Side-chain replacements in a minibinder against an Actinomycetes cardiolipin synthase N-terminal domain-containing protein

Target sequence, possibly one domain of the full protein: MPKRTKKKWSDLTSGQQTVVLVVGCLQLSLAATAWTDLARRPAEEVNGSKAMWAAVIAVNFFGPIAYFARGRRIPPKQLSSPA

Starting binder, 80 residues: SLEEMKSLINLAKAFTSYIASHVVRTIDEVIEEIERERERGGGRERELEREERDMKIMKSIAIGKFSFALFMLDEMLAAL

The predicted pose of the binder on its target:
Amino acid sequence: MPKRTKKKWSDLTSGQQTVVLVVGCLQLSLAATAWTDLARRPAEEVNGSKAMWAAVIAVNFFGPIAYFARGRRIPPKQLSSPA
Amino acid sequence: SLEEMKSLINLAKAFTSYIASHVVRTIDEVIEEIERERERGGGRERELEREERDMKIMKSIAIGKFSFALFMLDEMLAAL
Repeated sequence: MPKRTKKKWSDLTSGQQTVVLVVGCLQLSLAATAWTDLARRPAEEVNGSKAMWAAVIAVNFFGPIAYFARGRRIPPKQLSSPA
Repeated sequence: SLEEMKSLINLAKAFTSYIASHVVRTIDEVIEEIERERERGGGRERELEREERDMKIMKSIAIGKFSFALFMLDEMLAAL
């Protein structure tokens, strides 16, 4: 295994630095989208607490996906679904 | 190129600041709505108190994440 015992930004190539920025911005965009939905949703329509999901969304890339998959309790699309 | 990377980092900073402002503003709007409802005294005081607490926690978490992101971007810029 190569010796990667320290990680510094300056050790990355220009291409690697660009990927870090793009992935970071993508993650922030997903988190922002999920937080906006969570903020506007009534507490009764959230599985668990808003504080818990806010922390889940903040922790990793999959947090926002988990929120949209399982964080919302009441079927929000009764009127928009029966097409 | 060093100049291109500095521009990308500054663009990422601007983007991060923009979305942070949007998220915090949205959370603050919801907090204000909850505060107005509590002033009406509609008989849901305990529920509204809990909702307000959770929204304030959400705001703190969001600010922490965005502040950390901006800090990391500043460190990246300084390391160039």

The site is mostly helical and largely nonpolar. It runs from target W9 and Q17, past L21, C25 and L28, to W35, A39 and R40, and continues along K50, A51, A54, A55 and A58. The binder lays two helices against this surface. Structures and outcomes here all come from prediction, with nothing measured. Each variant is compared with the parent sequence, the best design up to that point.

The first variant changes T to F at position 26 and I to R at position 57. Predicted binding is greatly reduced. In the parent, T26 on the first helix rests against target T36 and R40, and I57 on the second meets target A51. The variant cannot be placed reliably, so crowding by the ring and a poorly accommodated charge are only possible explanations.

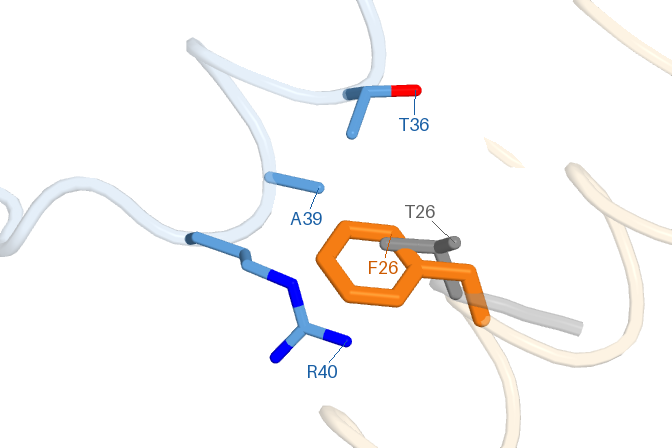
T to F at position 26, overlaid on the parent's pose near target T36, A39 and R40, with the old side chain gray, the new one orange and target residues blue. Here and below, any dashes link polar atoms that lie close in one sampled model; the text goes by what most predictions agree on, which may be fewer bonds.

With V to P at position 23 and M to I at position 58, the design comes out far behind in the prediction. Binder V23 normally lies against target A32 and W35, while M58 reaches target W35, L38, A39, K50 and A54. No dependable complex emerges. Proline may disrupt the first helix, and branched isoleucine may fit poorly where flexible methionine sits.

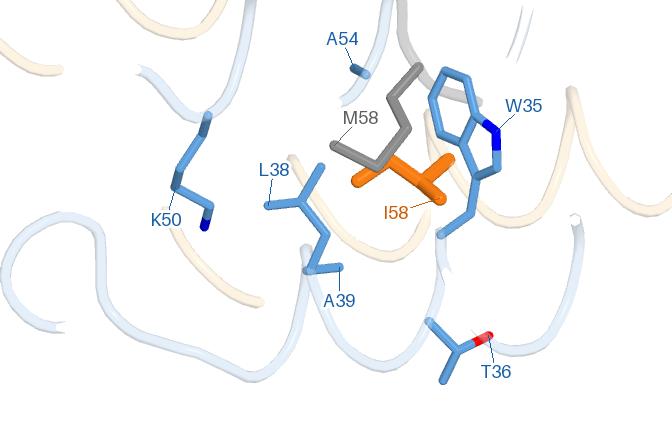
M to I at position 58, among target W35, L38, A39, K50 and A54.

Replacing M with Y at position 5 and A with F at position 69 is predicted to be neutral. Binder M5 touches target S14 and Q17; the tyrosine hydrogen bonds to Q17 and reaches L21. Binder F69 keeps alanine's contact with target L28 and adds G24 and C25. Binder M58 loses target W35, however, which may offset these gains.

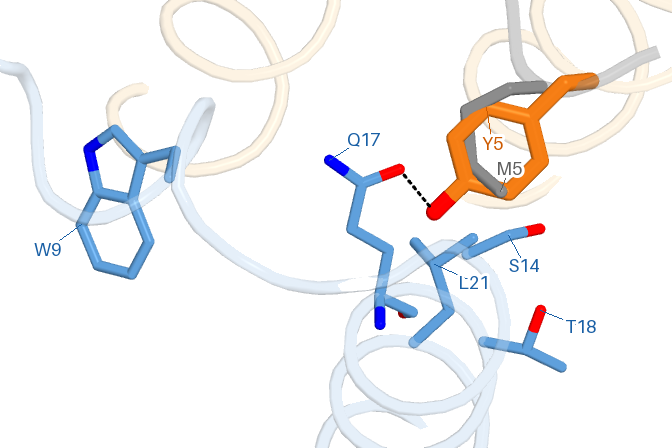
M to Y at position 5, with target S14, Q17 and L21.

Changing R to K at position 38 and K to F at position 65 leaves predicted binding essentially unchanged. Binder position 38 has no lasting contact either way. Binder K65 hydrogen bonds to target Q27 and the A58 backbone, and lies along W35 and A58. Phenylalanine gives up those bonds but extends the packing to target L28 and A31, plausibly an even trade.

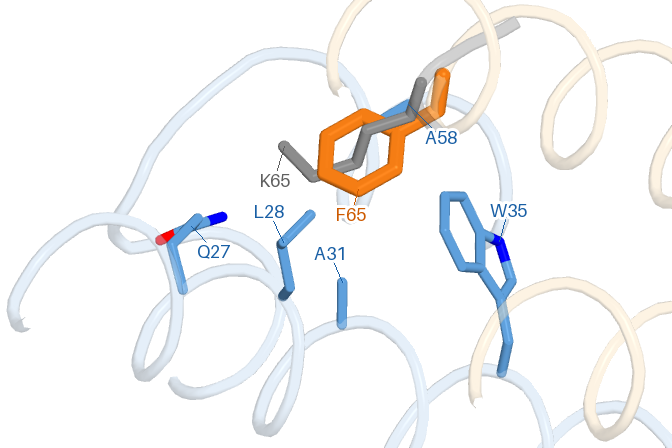
K to F at position 65, with target Q27, L28, A31, W35 and A58.

For L to M at position 8 with D to Y at position 54, the predicted effect is negative. Binder M8 settles against target T18 and L21, which leucine only grazes, but Y54 loses the contact aspartate makes with target A51. A salt bridge from binder E29 to target R40 disappears as one forms from binder E51 to target K50. The loss at position 54 is a plausible cause, though it is not tested alone.

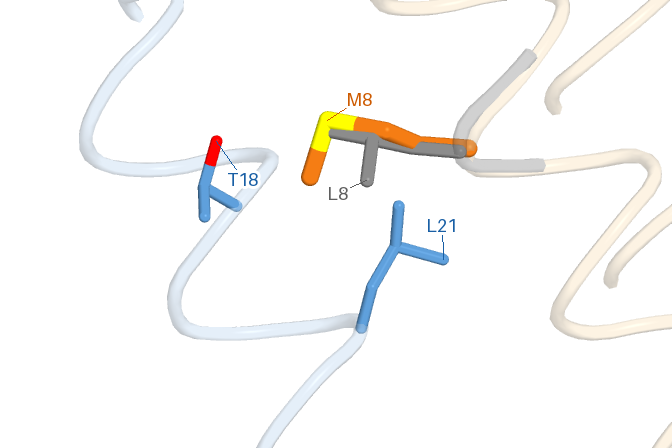
L to M at position 8, beside target T18 and L21.

The variant with F to Y at position 66 and M to L at position 76 comes out level in the prediction. The ring at 66 stays against target L28 and W35, and the tyrosine adds hydrogen bonds to the target backbone at L28 and A32. Leucine preserves methionine's contact with target W9. The new bonds may only repay the cost of burying a hydroxyl.

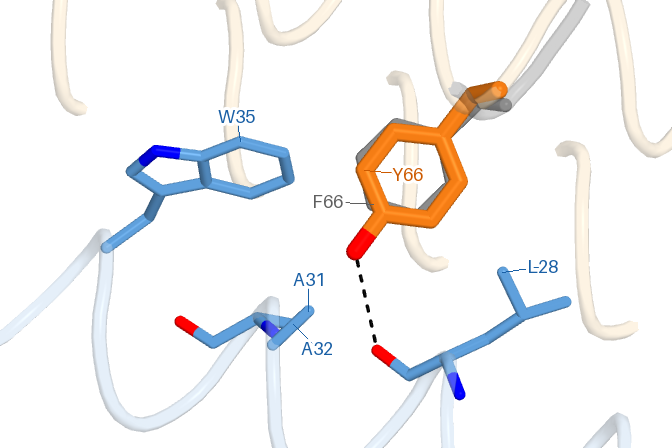
F to Y at position 66, with target L28, A31, A32 and W35.

Predicted binding is also unchanged by I to V at position 19 with D to E at position 54. The shorter valine largely withdraws from target L28 and A32. The longer glutamate exchanges packing against target A51 for hydrogen bonds to the backbone of K50 and A51. The effects may cancel, or both may be small.

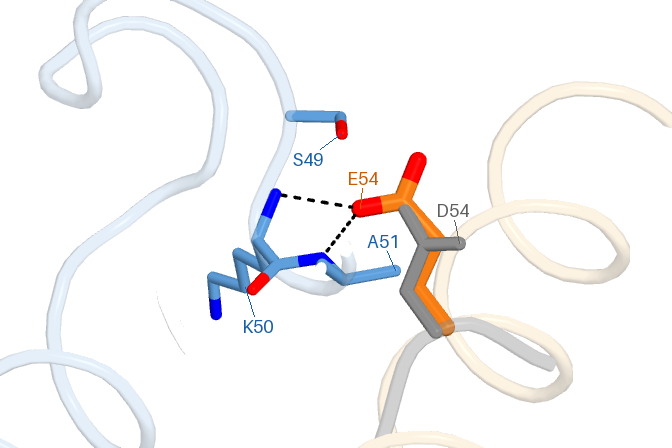
D to E at position 54, near target S49, K50 and A51.

Two polar replacements, I to S at position 9 and M to N at position 76, together have a neutral predicted effect. Serine keeps little of isoleucine's contact with target L21, while asparagine still lies against target W9. This end of the interface appears to tolerate some loss of hydrophobic surface.

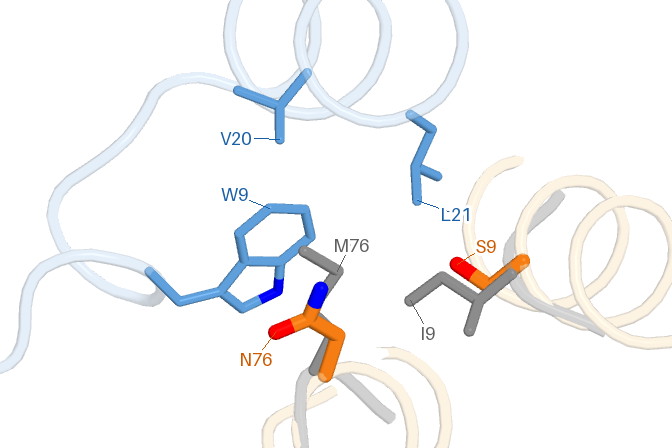
M to N at position 76 and I to S at position 9, with target W9, V20 and L21.

Pairing A to F at position 12 with H to D at position 22 makes little difference to the prediction. Phenylalanine covers target L21, V22 and C25, where alanine hardly reaches the surface. Aspartate drops histidine's marginal contact with target T36, and binder T26 also loses that residue. The extra nonpolar coverage brings no net benefit in this pairing.

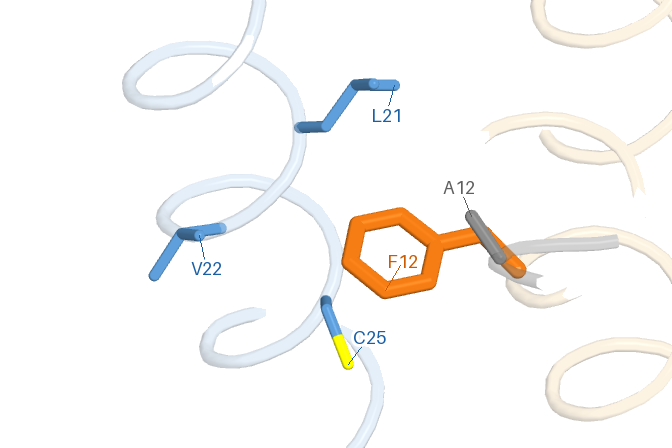
A to F at position 12, beside target L21, V22 and C25.

A variant carrying V to A at position 30 and L to F at position 80 is predicted to bind about as well as the parent. Alanine loses valine's contact with target R40, and the salt bridge from binder E29 to that arginine goes too. At the binder's tail, F80 meets target W9 more fully than leucine does. The R40 contacts may be dispensable, or the ring may compensate.

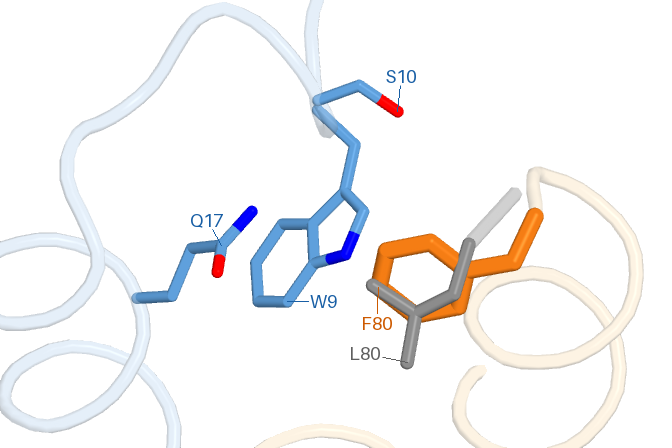
L to F at position 80, near target W9, S10 and Q17.

The predicted effect of M to T at position 5 with A to L at position 62 is neutral. Threonine hydrogen bonds to target S14 and Q17, which methionine only touches, and also reaches W9. Binder L62 meets target W35 as alanine does, but binder V23 and M58 both lose that tryptophan. The larger residue may simply displace its neighbours.

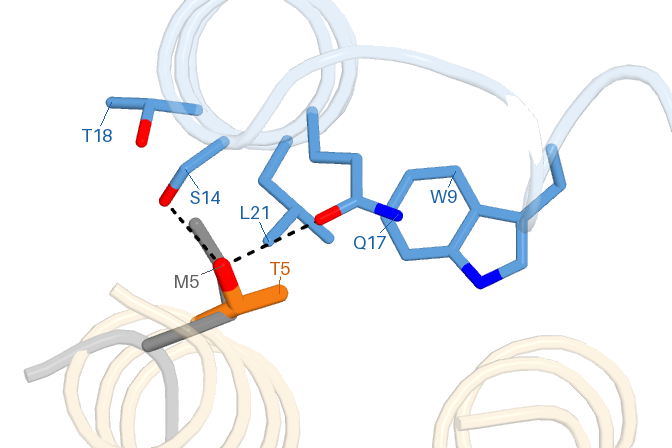
M to T at position 5, with target W9, S14 and Q17.

Changing E to Q at position 29 and M to I at position 55 leaves the prediction about where it was. The salt bridge to target R40 becomes a hydrogen bond, suggesting that the charge is not essential. Isoleucine only skims target A39 and K50, whereas methionine rests against A39. The starting design remains the parent sequence.

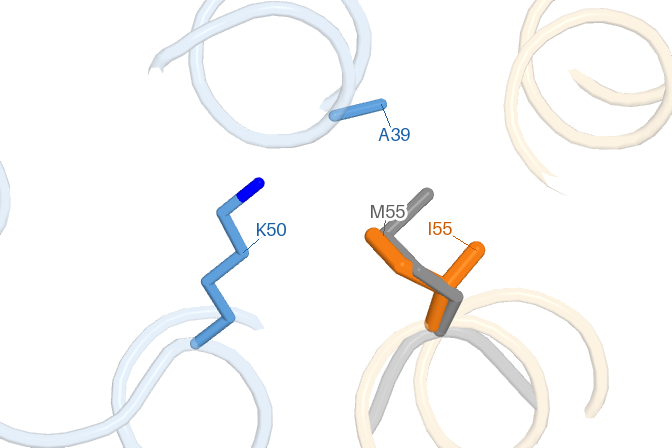
M to I at position 55, beside target A39 and K50.

With L to P at position 2 and M to F at position 58, predicted binding is improved. Neither residue at position 2 holds a target contact. Binder F58 sits among target W35, L38, A39 and A54, without methionine's reach to K50. Elsewhere, binder H22 gains a hydrogen bond to target T36, while binder M5, T26 and A69 lose some packing. A rigid ring probably fills the nonpolar hollow better, although the proline may contribute. Both replacements enter the parent sequence.

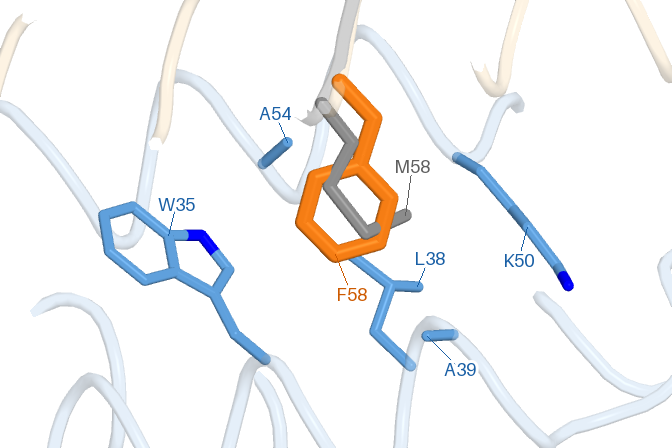
M to F at position 58, among target W35, L38, A39, K50 and A54.

On this parent, E to N at position 51 with A to L at position 69 is predicted to be neutral. Asparagine loosens glutamate's contact with A43 in a target loop, and leucine, like alanine, only brushes target L28. Binder F15 picks up a contact with L28. Neither replacement seems to disturb anything essential.

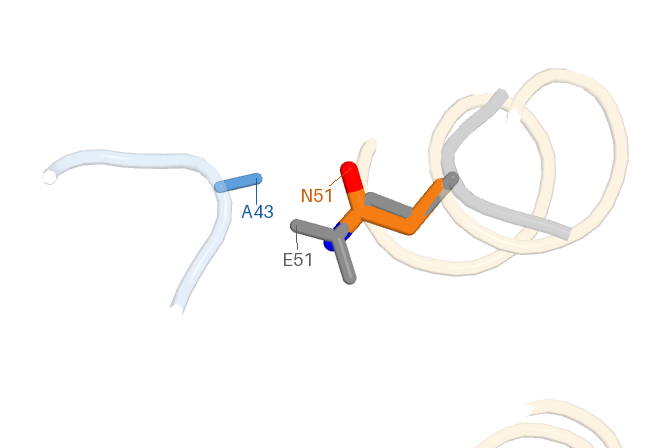
E to N at position 51, next to target A43.

Replacing F with I at position 58 and M with A at position 76 is predicted to be deleterious. Isoleucine touches target L38, K50 and A54 but misses W35 and A39, and the bond from binder H22 to target T36 is lost. Alanine still meets target W9. Since earlier variants tolerate leucine and asparagine at 76, removal of the ring at 58 is the likelier cause.

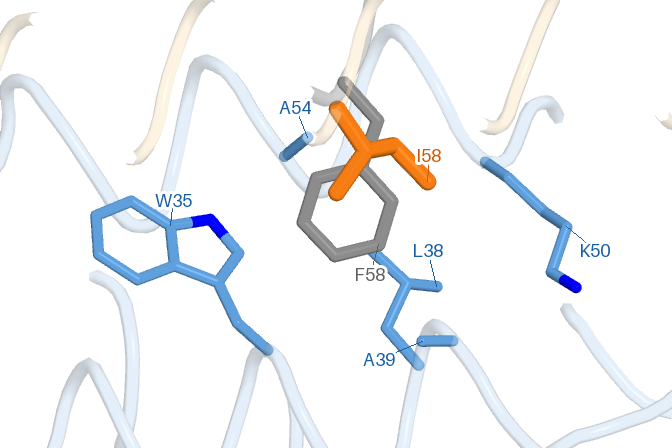
F to I at position 58, among target W35, L38, A39, K50 and A54.

The combination of V to M at position 23 and F to G at position 58 has a strongly negative predicted effect. Both parent residues border target W35, and the variant finds no trustworthy placement. Glycine would empty the hollow and could loosen the second helix, while methionine may crowd target A32 and W35. The two contributions cannot be separated.

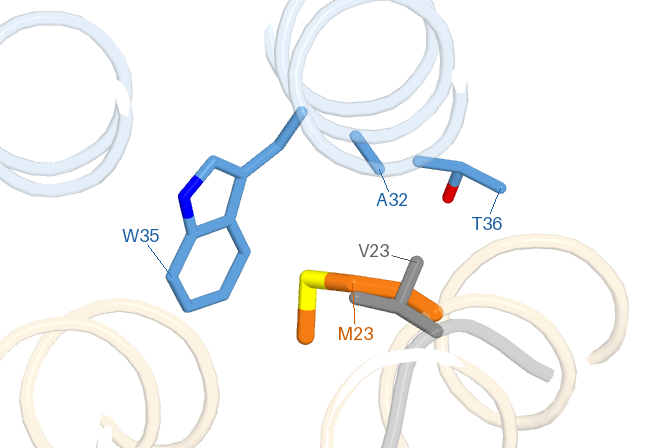
V to M at position 23, near target A32, W35 and T36.

Predicted binding holds steady with L to M at position 8 and A to V at position 69. Methionine again makes fuller contact with target T18 and L21, and valine loses alanine's faint contact with target L28. This strengthens the suspicion that binder Y54 is the harmful change in the earlier variant containing M8.

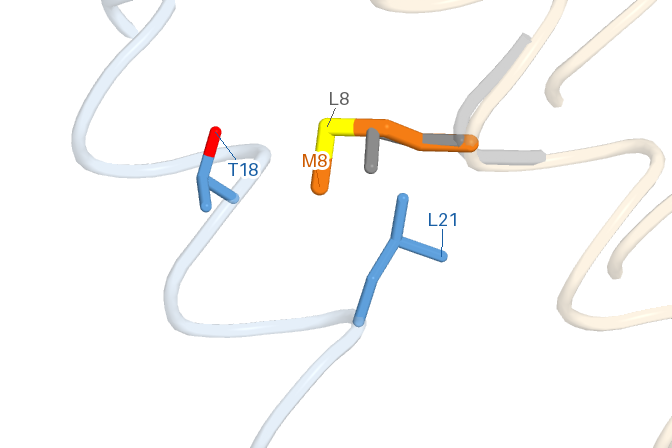
L to M at position 8, with target T18 and L21.

The variant with R to K at position 38 and L to Y at position 73 comes out ahead in the prediction. Binder position 38 still makes no stable contact. On the second helix, Y73 lies against target L21, which leucine scarcely reaches, and binder K65 gains target L28. The tyrosine's longer reach is the more plausible explanation, though no variant isolates it. Both replacements are carried forward.

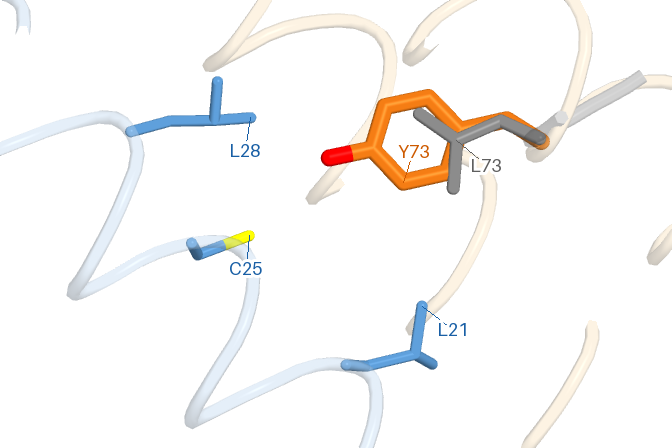
L to Y at position 73, with target L21, C25 and L28.

Changing M to W at both positions 55 and 76 sharply reduces predicted binding. Binder W55 retains target A39 and K50, and W76 adds target V20 to W9 and L21. Between them, however, binder I57, F58 and I61 lose target A51, A39 and A54, respectively. One or both bulky rings may lever the second helix out of position, and the variant is not kept.

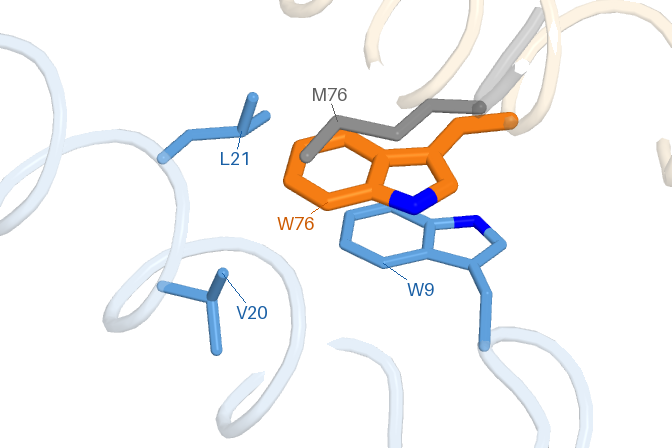
M to W at position 76, beside target W9, V20 and L21.

The best design carries L to P at position 2, R to K at position 38, M to F at position 58 and L to Y at position 73. It comes out far ahead of the start in the prediction, with a confidently modelled interface.

Final sequence: SPEEMKSLINLAKAFTSYIASHVVRTIDEVIEEIEREKERGGGRERELEREERDMKIFKSIAIGKFSFALFMYDEMLAAL

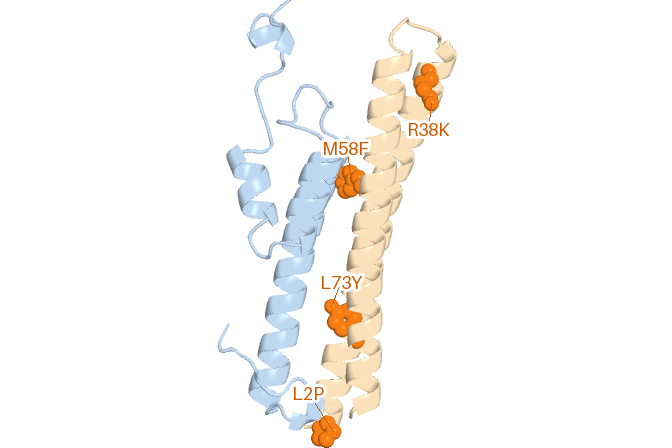
The final complex, with the target pale blue, the binder pale orange and side chains that differ from the start as orange spheres.

The predictions favor two intact helices fitted closely to the target's nonpolar surface. The clearest preference is for phenylalanine at binder position 58, among target W35, L38, A39 and A54, followed by tyrosine at 73 against target L21. Both preferences are inferred from paired replacements. Around them, binder V23, A62, K65 and F66 surround target W35, binder T16 and I19 cover target L28, and binder I57 and I61 meet target A51, A54 and A55. Binder position 65 accepts lysine or phenylalanine, and 66 accepts phenylalanine or tyrosine. Positions 5, 9, 29 and 76 tolerate uncharged polar residues, and extra contacts or hydrogen bonds often bring no predicted gain.

The predictions disfavor variants with isoleucine or glycine at 58, proline or methionine at 23, tyrosine at 54, phenylalanine at 26 together with arginine at 57, or tryptophan at both 55 and 76. Added bulk appears useful where it fills available space without loosening the packing beside it.